# Minibinder edits against an HPr family phosphocarrier protein

The target is an HPr family phosphocarrier protein from Actinomycetes.

Target sequence: MYVEEFRVARPLTVDSAEELLLAMLGYTSRITVSSNGRSVNAPLLPTCSDVLRLRAGSVVTVTVEQGHRPEIDEDRLALREFVDRFQELTGG

Starting binder: GPSVEEFLEVAEILRKASLESKRRIVRAARAFLEGRISREDFRAVVRENTERPDLWDAFAAHFGLDQ

Backbone model:
């Protein structure tokens, strides 16, 4: 299990959340995004990201686990790519 | 549920899919999770946008839909 915490400058839009999911389709990892005491599984972000109530300065936590390729440390690779793209899309 | 091998095959198929096919599948998964289309409608989209429609159970699990 890998966890990273960071701040964002703006929330995801529906379009941005879709682009994030497209980038992650090749991973088998379970990815959860949390903020403000709420959590959303990554596939639900286009539908439910407003549940996280993100705004400028919000703290976001990403948790990645249960990837089916432990031999390449898939969860670490998935976290790295997900967080990088999430921060690109949210100005973090 | 699907075997680890089936999961890995689906992940690779999705990684290599055209951008257009990826978008159709992701949007259909969203529509299903929102209750706007049926499971059979989502399965039809997967069938039309993949070379391995026989792996449907693994596709559904990939999107967390086997709950």
């Amino acid at each position: 299990m890998y966890v990273e915490e960071f701040r964002v400058a703006r929330p995801l839009t529906v379009d941005s959340a879709e682009e994030l999911l497209l980038a992650m389709l090749g991973y088998t990892s379970r990815i959860t995004v949390s903020s403000n005491g709420r959590s959303v599984n990554a596939p639900l972000l286009p539908t439910c990201s407003d549940v996280l109530r993100l705004r400028a300065g919000s703290v976001v936590t990403v948790t990645v686990e249960q990837g089916h390729r432990p031999e390449i440390d898939e969860d670490r690779l998935a976290l790295r790519e997900f967080v990088d793209r999430f921060q690109e899309l949210t100005g973090g | 549920g699907p075997s680890v091998e089936e999961f890995l095959e689906v992940a690779e198929i999705l990684r290599k899919a055209s951008l257009e096919s990826k978008r159709r599948i992701v949007r259909a998964a969203r529509a299903f999770l929102e209750g706007r289309i049926s499971r059979e409608d989502f399965r039809a989209v997967v069938r039309e946008n993949t070379e391995r429609p026989d792996l449907w159970d693994a596709f559904a699990a990939h999107f967390g839909l086997d709950q």

All structures and binding outcomes here are computed predictions, not measurements.

## The helix 2 face and the target's His68

Round 1. With R30Y in place, the binder is predicted to underperform the starting design, which is retained. Arg30, on binder helix 2, forms a salt bridge with target Glu18 and rests against Pro46. The tyrosine variant cannot be placed reliably, so a poor fit for the rigid ring is only an inference.

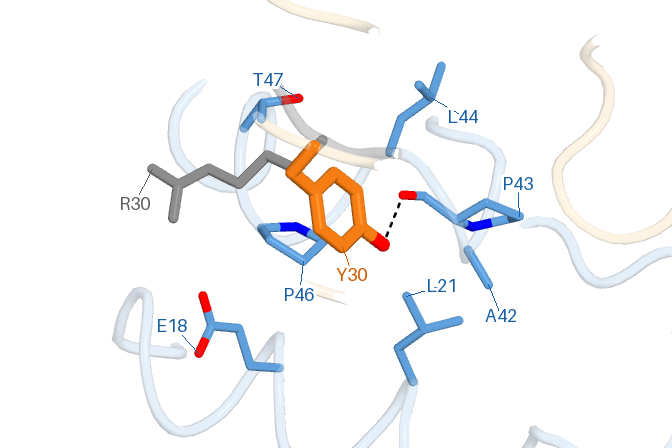
R30Y, with the old side chain in gray, the new one in orange and target residues, including Glu18 and Pro46, in blue. Each close-up shows one of several predicted models, with close polar atoms joined by dashes; the discussion ignores those that don't recur across predictions.

Round 2. F7E raises predicted affinity by a large margin and is carried forward. Phe7, on binder helix 1, lies against target His68. Glutamate keeps that contact and adds a hydrogen bond, suggesting that the histidine suits a polar partner. Binder helix 2 also gains packing against target Val14, Glu18 and Thr47.

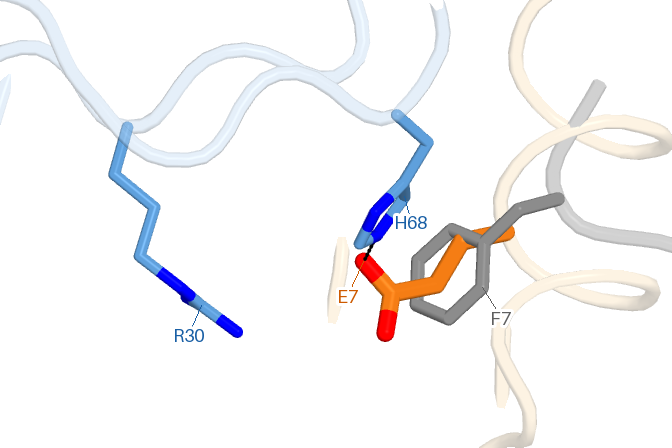
F7E beside the target's His68 and Arg30.

Round 3. The takeaway for V4P is that predicted binding holds about steady, and Val4 stays. Both side chains touch target His68, and binder Leu8 gains contact with target Thr28. Proline is probably tolerated because it sits near the start of helix 1, where its missing backbone NH matters little.

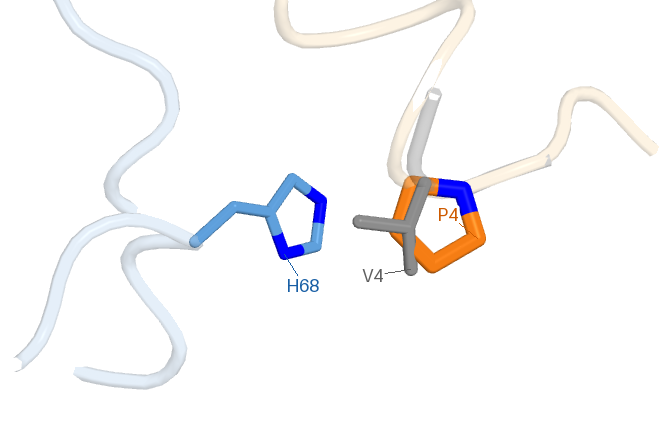
V4P beside target His68.

Round 4. R30Q registers as roughly flat in predicted affinity, and Arg30 stays. Glutamine gives up the salt bridge to target Glu18 and contacts with Val14 and Thr47, but still touches Pro46 and hydrogen-bonds to the Pro43 backbone. Some packing elsewhere also disappears. The new bond may offset these losses, so a positive charge seems dispensable here.

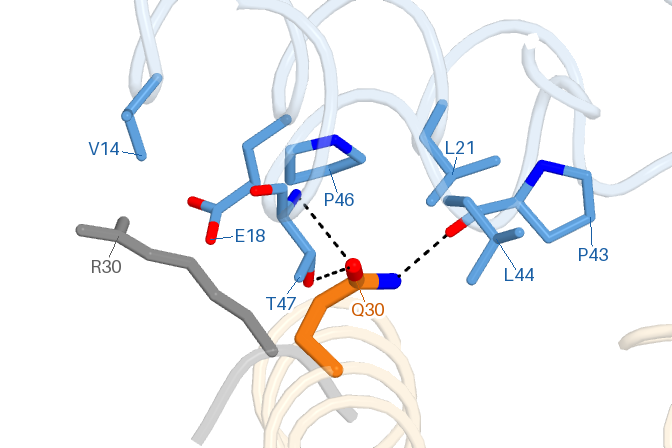
R30Q among target Val14, Glu18, Pro43 and Pro46.

## Around the target's Leu25 and Arg69

Round 5. If L14W+R23Y is built into the binder, the target is expected to find it a far looser partner, and the pair is dropped. Beforehand, binder Leu14 in helix 1 touches target Leu25, while binder Arg23 in helix 2 pairs with target Glu19 and leans on Leu22. The variant yields no dependable binding geometry. Crowding by the rings is plausible, but neither edit can be singled out.

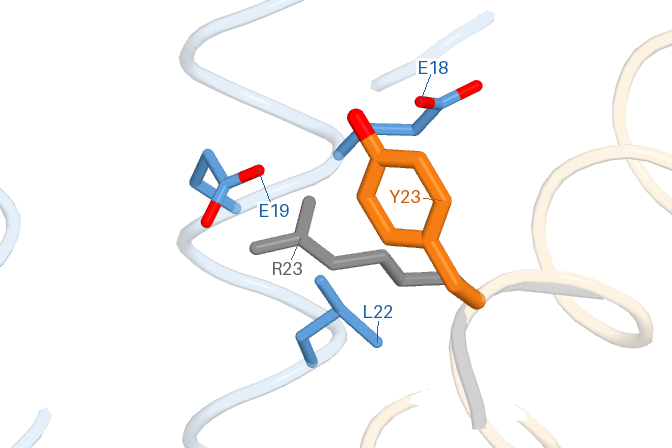
R23Y, with the variant laid onto the earlier design's pose, near target Glu18, Glu19 and Leu22.

Round 6. In predicted binding, F63L makes the binder superior to the best design so far, and it is carried forward. Phe63, on binder helix 4, sits against target Leu21 and Leu25. The smaller leucine only grazes target Leu25, Pro43 and Leu44, and binder Val26 loses contact with target Glu18. These lighter contacts do not explain the gain.

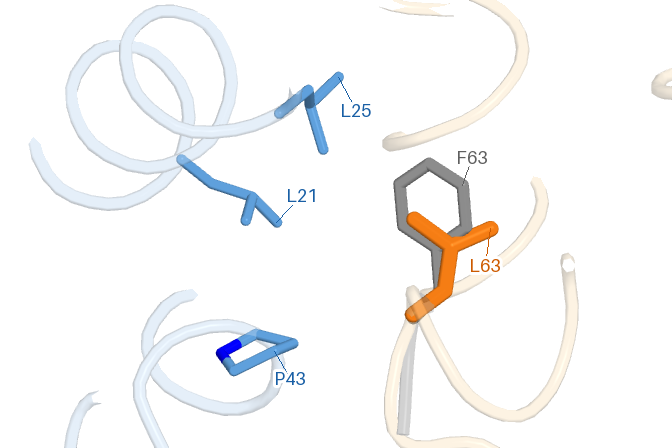
F63L near target Leu21, Leu25 and Pro43.

Round 7. With L8Y in place, the binder is predicted to underperform the best design so far, so Leu8 stays. This helix 1 leucine touches both His68 and Arg69 of the target, whereas tyrosine reaches only Arg69. A new salt bridge from binder Glu12 to target Arg69 apparently cannot make up for the lost histidine packing.

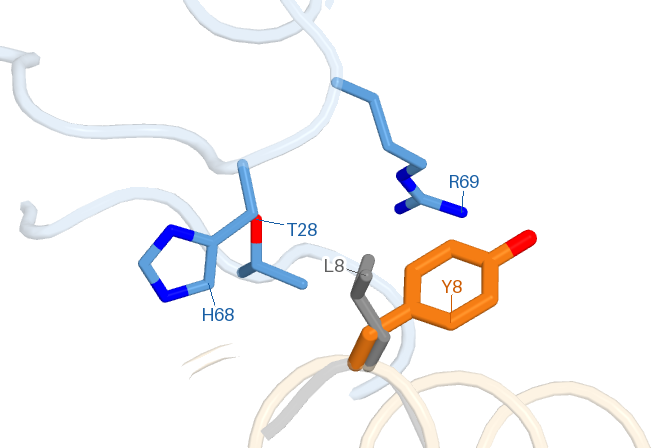
L8Y beside target Thr28, His68 and Arg69.

Round 8. A29S+H62K leaves predicted affinity essentially unchanged and is not kept. Binder position 29, in helix 2, makes no lasting target contact as either residue. In helix 4, His62 touches target Leu25 and hydrogen-bonds to its backbone. Lysine, also a donor, does both and adds a bond to the target's Tyr27 backbone. Even with extra packing elsewhere, the pair brings no net benefit.

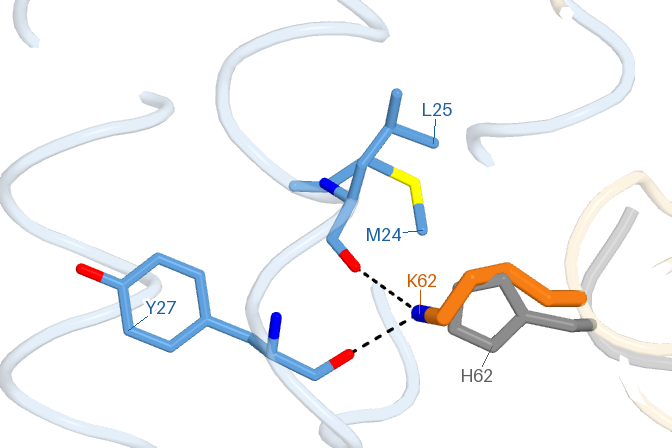
H62K near target Met24, Leu25 and Tyr27.

## The interface rim and beyond

Round 9. The takeaway for E51G+W56I is that predicted binding improves, and both edits are carried forward. Binder position 51 lies in a loop and 56 in helix 4, and neither steadily engages the target before or after. The only contact gained is between binder Val26 and target Glu18. A more flexible loop or altered internal packing might help seat the helices, but the two edits are not tested apart.

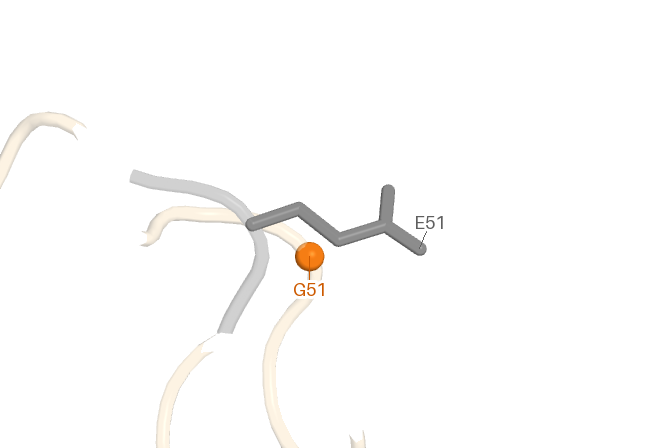
E51G, with no target residue close enough to be drawn.

Round 10. L19V registers as about flat in predicted affinity, and Leu19 stays. This helix 2 leucine just brushes target Leu22, so the shorter valine probably loses little by falling out of reach. Meanwhile, target Glu18 gains a salt bridge with binder Arg23 and loses its contact with binder Val26.

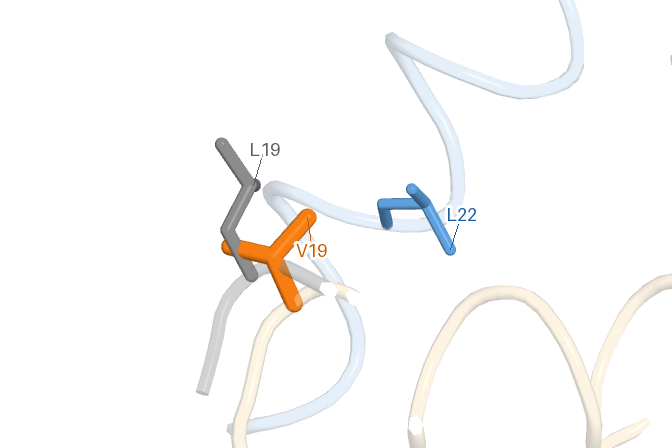
L19V near target Leu22.

## The target's His68 and its Glu18–Glu19 patch

Round 11. If E7F is built into the binder, the target is expected to find it a looser partner, so Glu7 stays. The restored phenylalanine touches target Thr28 and His68 but cannot make the hydrogen bond to the histidine. Binder Leu8 also parts from target Arg69, and binder His62 loses its bond to the target's Leu25 backbone. This agrees with round 2 in favoring a polar partner for His68.

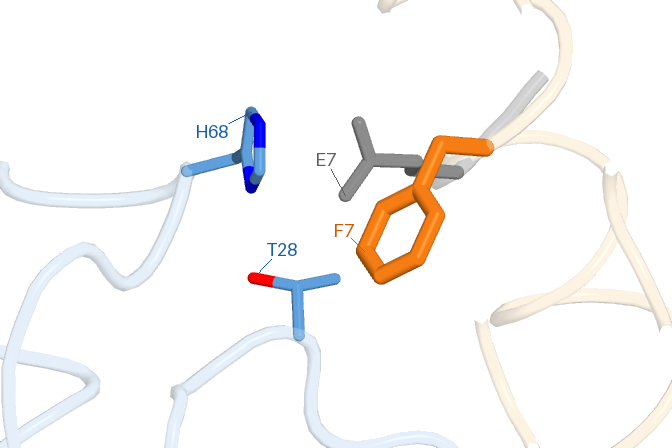
E7F beside target Thr28 and His68.

Round 12. In predicted binding, R27E makes the binder inferior to the best design so far, and it is dropped. Arg27, on binder helix 2, forms a salt bridge with target Glu18, while glutamate finds no stable partner. The bridge from binder Arg23 to target Glu19 goes too, along with some nearby packing. The acidic patch probably repels the added negative charge.

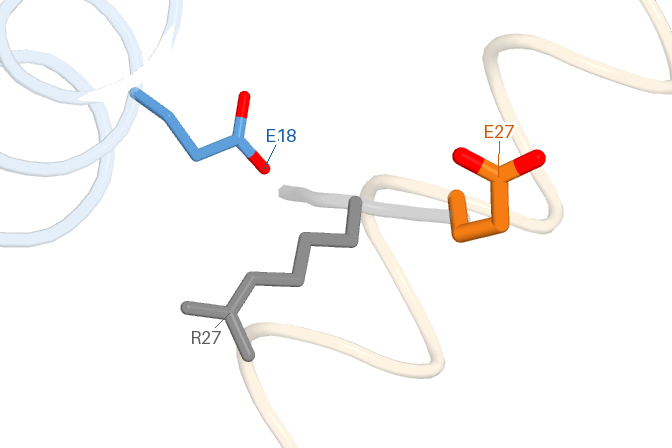
R27E near target Glu18.

Round 13. With A11I+R23H in place, the binder is predicted to fall far below the best design so far, and neither edit is kept. In helix 1, Ile11 touches target Gly26 and Tyr27 as alanine does. Binder His23 still meets target Leu22 but replaces the Glu19 salt bridge with a hydrogen bond. Binder Glu7 and Leu8 both lose hold of target His68. Extra bulk at position 11 may displace helix 1, though either edit could be responsible.

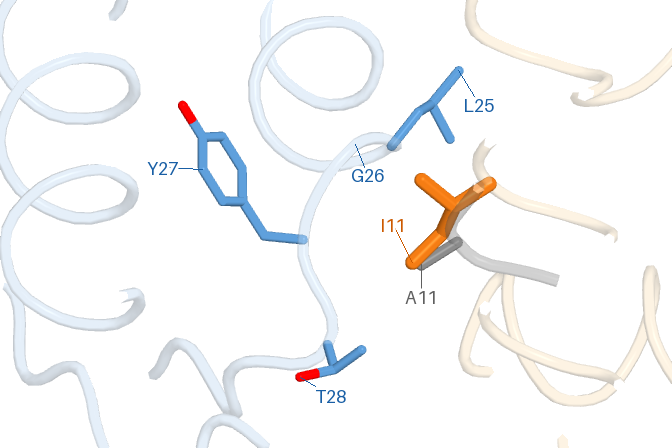
A11I beside target Leu25, Gly26, Tyr27 and Thr28.

Round 14. R23L keeps predicted affinity about the same, and Arg23 stays. Leucine gives up the salt bridge to target Glu19 and the contact with Leu22, settling against Glu18 instead. That bridge therefore seems expendable, and its loss alone is unlikely to explain rounds 5 and 13.

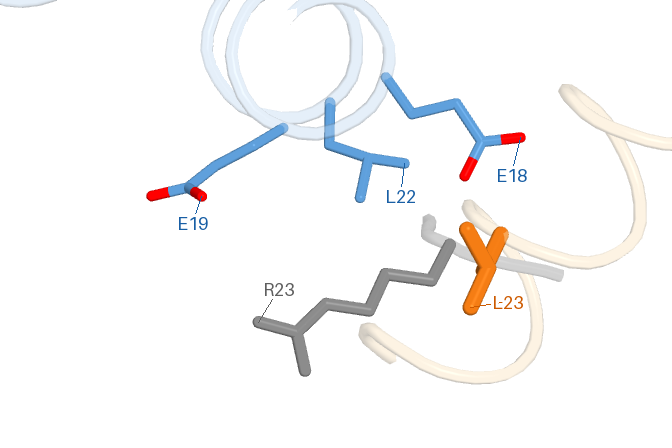
R23L among target Glu18, Glu19 and Leu22.

## The target's Leu25–Thr28 loop and neighboring helices

Round 15. The takeaway for A11Q+R30W is that predicted binding deteriorates sharply, and the pair is dropped. Binder Gln11 keeps alanine's contacts, reaches target Thr28 and hydrogen-bonds to the Gly26 backbone. Binder Arg30 at this stage touches target Val14 and Pro46, whereas tryptophan meets Glu18, Leu21, Pro46 and Thr47. Binder Val26 and Leu33 lose their contacts with target Glu18 and Thr47, respectively. The larger side chains may gain contacts at the expense of overall fit.

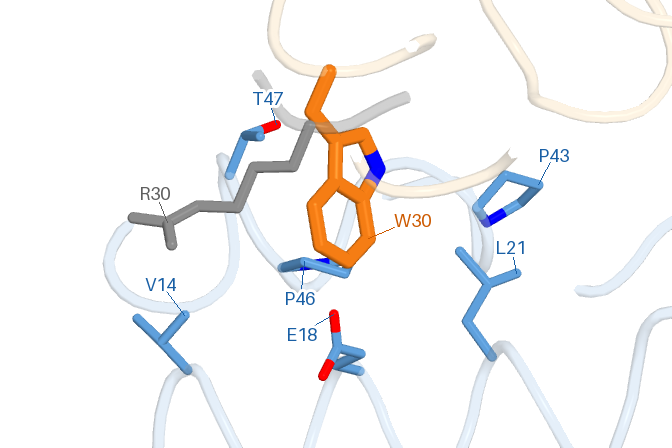
R30W among target Val14, Glu18, Leu21, Pro46 and Thr47.

Round 16. If R23F+H62I is built into the binder, the target is expected to find it a much looser partner, so neither edit is kept. Binder Phe23 retains target Leu22 but loses the Glu19 bridge. Binder Ile62, whose side chain cannot donate a hydrogen bond, comes away from target Leu25. The binder shifts, separating its Val4 and Glu7 from target His68. Target Arg69 gains a salt bridge with binder Glu12 but also faces the like charge of binder Arg15. Losing the backbone bond may contribute, though neither edit is isolated.

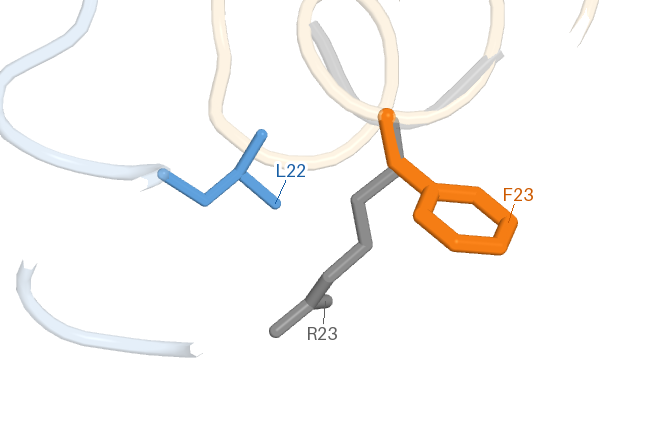
R23F near target Leu22, with the old binder laid onto the new pose.

Round 17. In predicted binding, H62K+L63M puts the binder on par with the best design so far, and the pair is not kept. Binder Lys62 again preserves histidine's hold on target Leu25 and adds a bond to the Tyr27 backbone. Binder Met63, like leucine, only skims target Leu25, Pro43 and Leu44, and also brushes Leu21. Keeping a donor beside a hydrophobic residue may be why little changes.

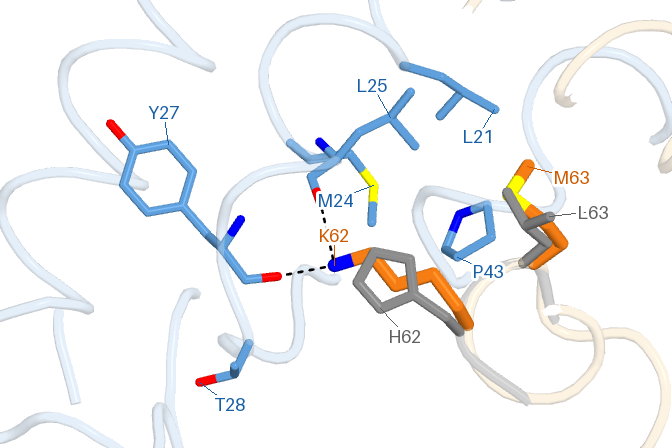
H62K+L63M near target Leu21, Leu25, Tyr27 and Pro43.

## The whole interface

The best design overall carries F7E+E51G+W56I+F63L and is predicted to bind far better than the start.

Final binder: GPSVEEELEVAEILRKASLESKRRIVRAARAFLEGRISREDFRAVVRENTGRPDLIDAFAAHLGLDQ

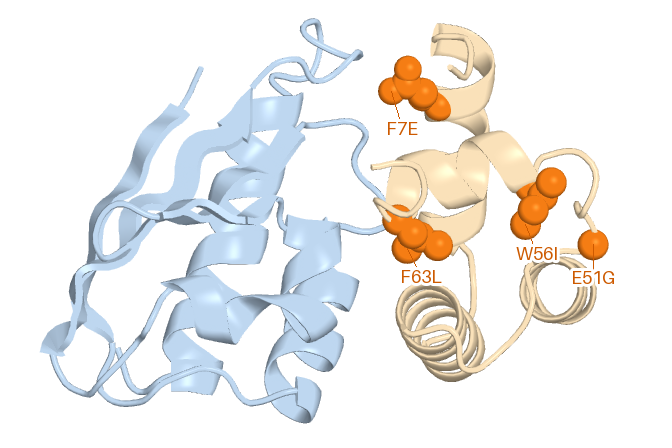
The final complex, with the target in pale blue, the binder in pale orange and side chains that differ from the start as orange spheres.

On binder helix 1, the predictions favor glutamate at position 7 to hydrogen-bond with target His68, and leucine at 8 to pack against His68 and Arg69. Small Ala11 fits against the target's Gly26 and Tyr27. On helix 2, they favor a positive charge at 27 facing target Glu18, while 23 accepts arginine or leucine and 30 accepts arginine or glutamine. Binder Leu14 and Val26 provide hydrophobic cover for target Leu25, though neither is tested alone. On helix 4, the preference is a hydrogen-bond donor at 62 for the target's Leu25 backbone and leucine over phenylalanine at 63. Away from the interface, binder Gly51 and Ile56 help as a pair.

The predictions argue against phenylalanine at binder position 7, tyrosine at 8 or 30, and glutamate at 27. Larger residues at 11, rings at 23, tryptophan at 14 or 30, and isoleucine at 62 are also suspect, although that evidence comes only from paired edits.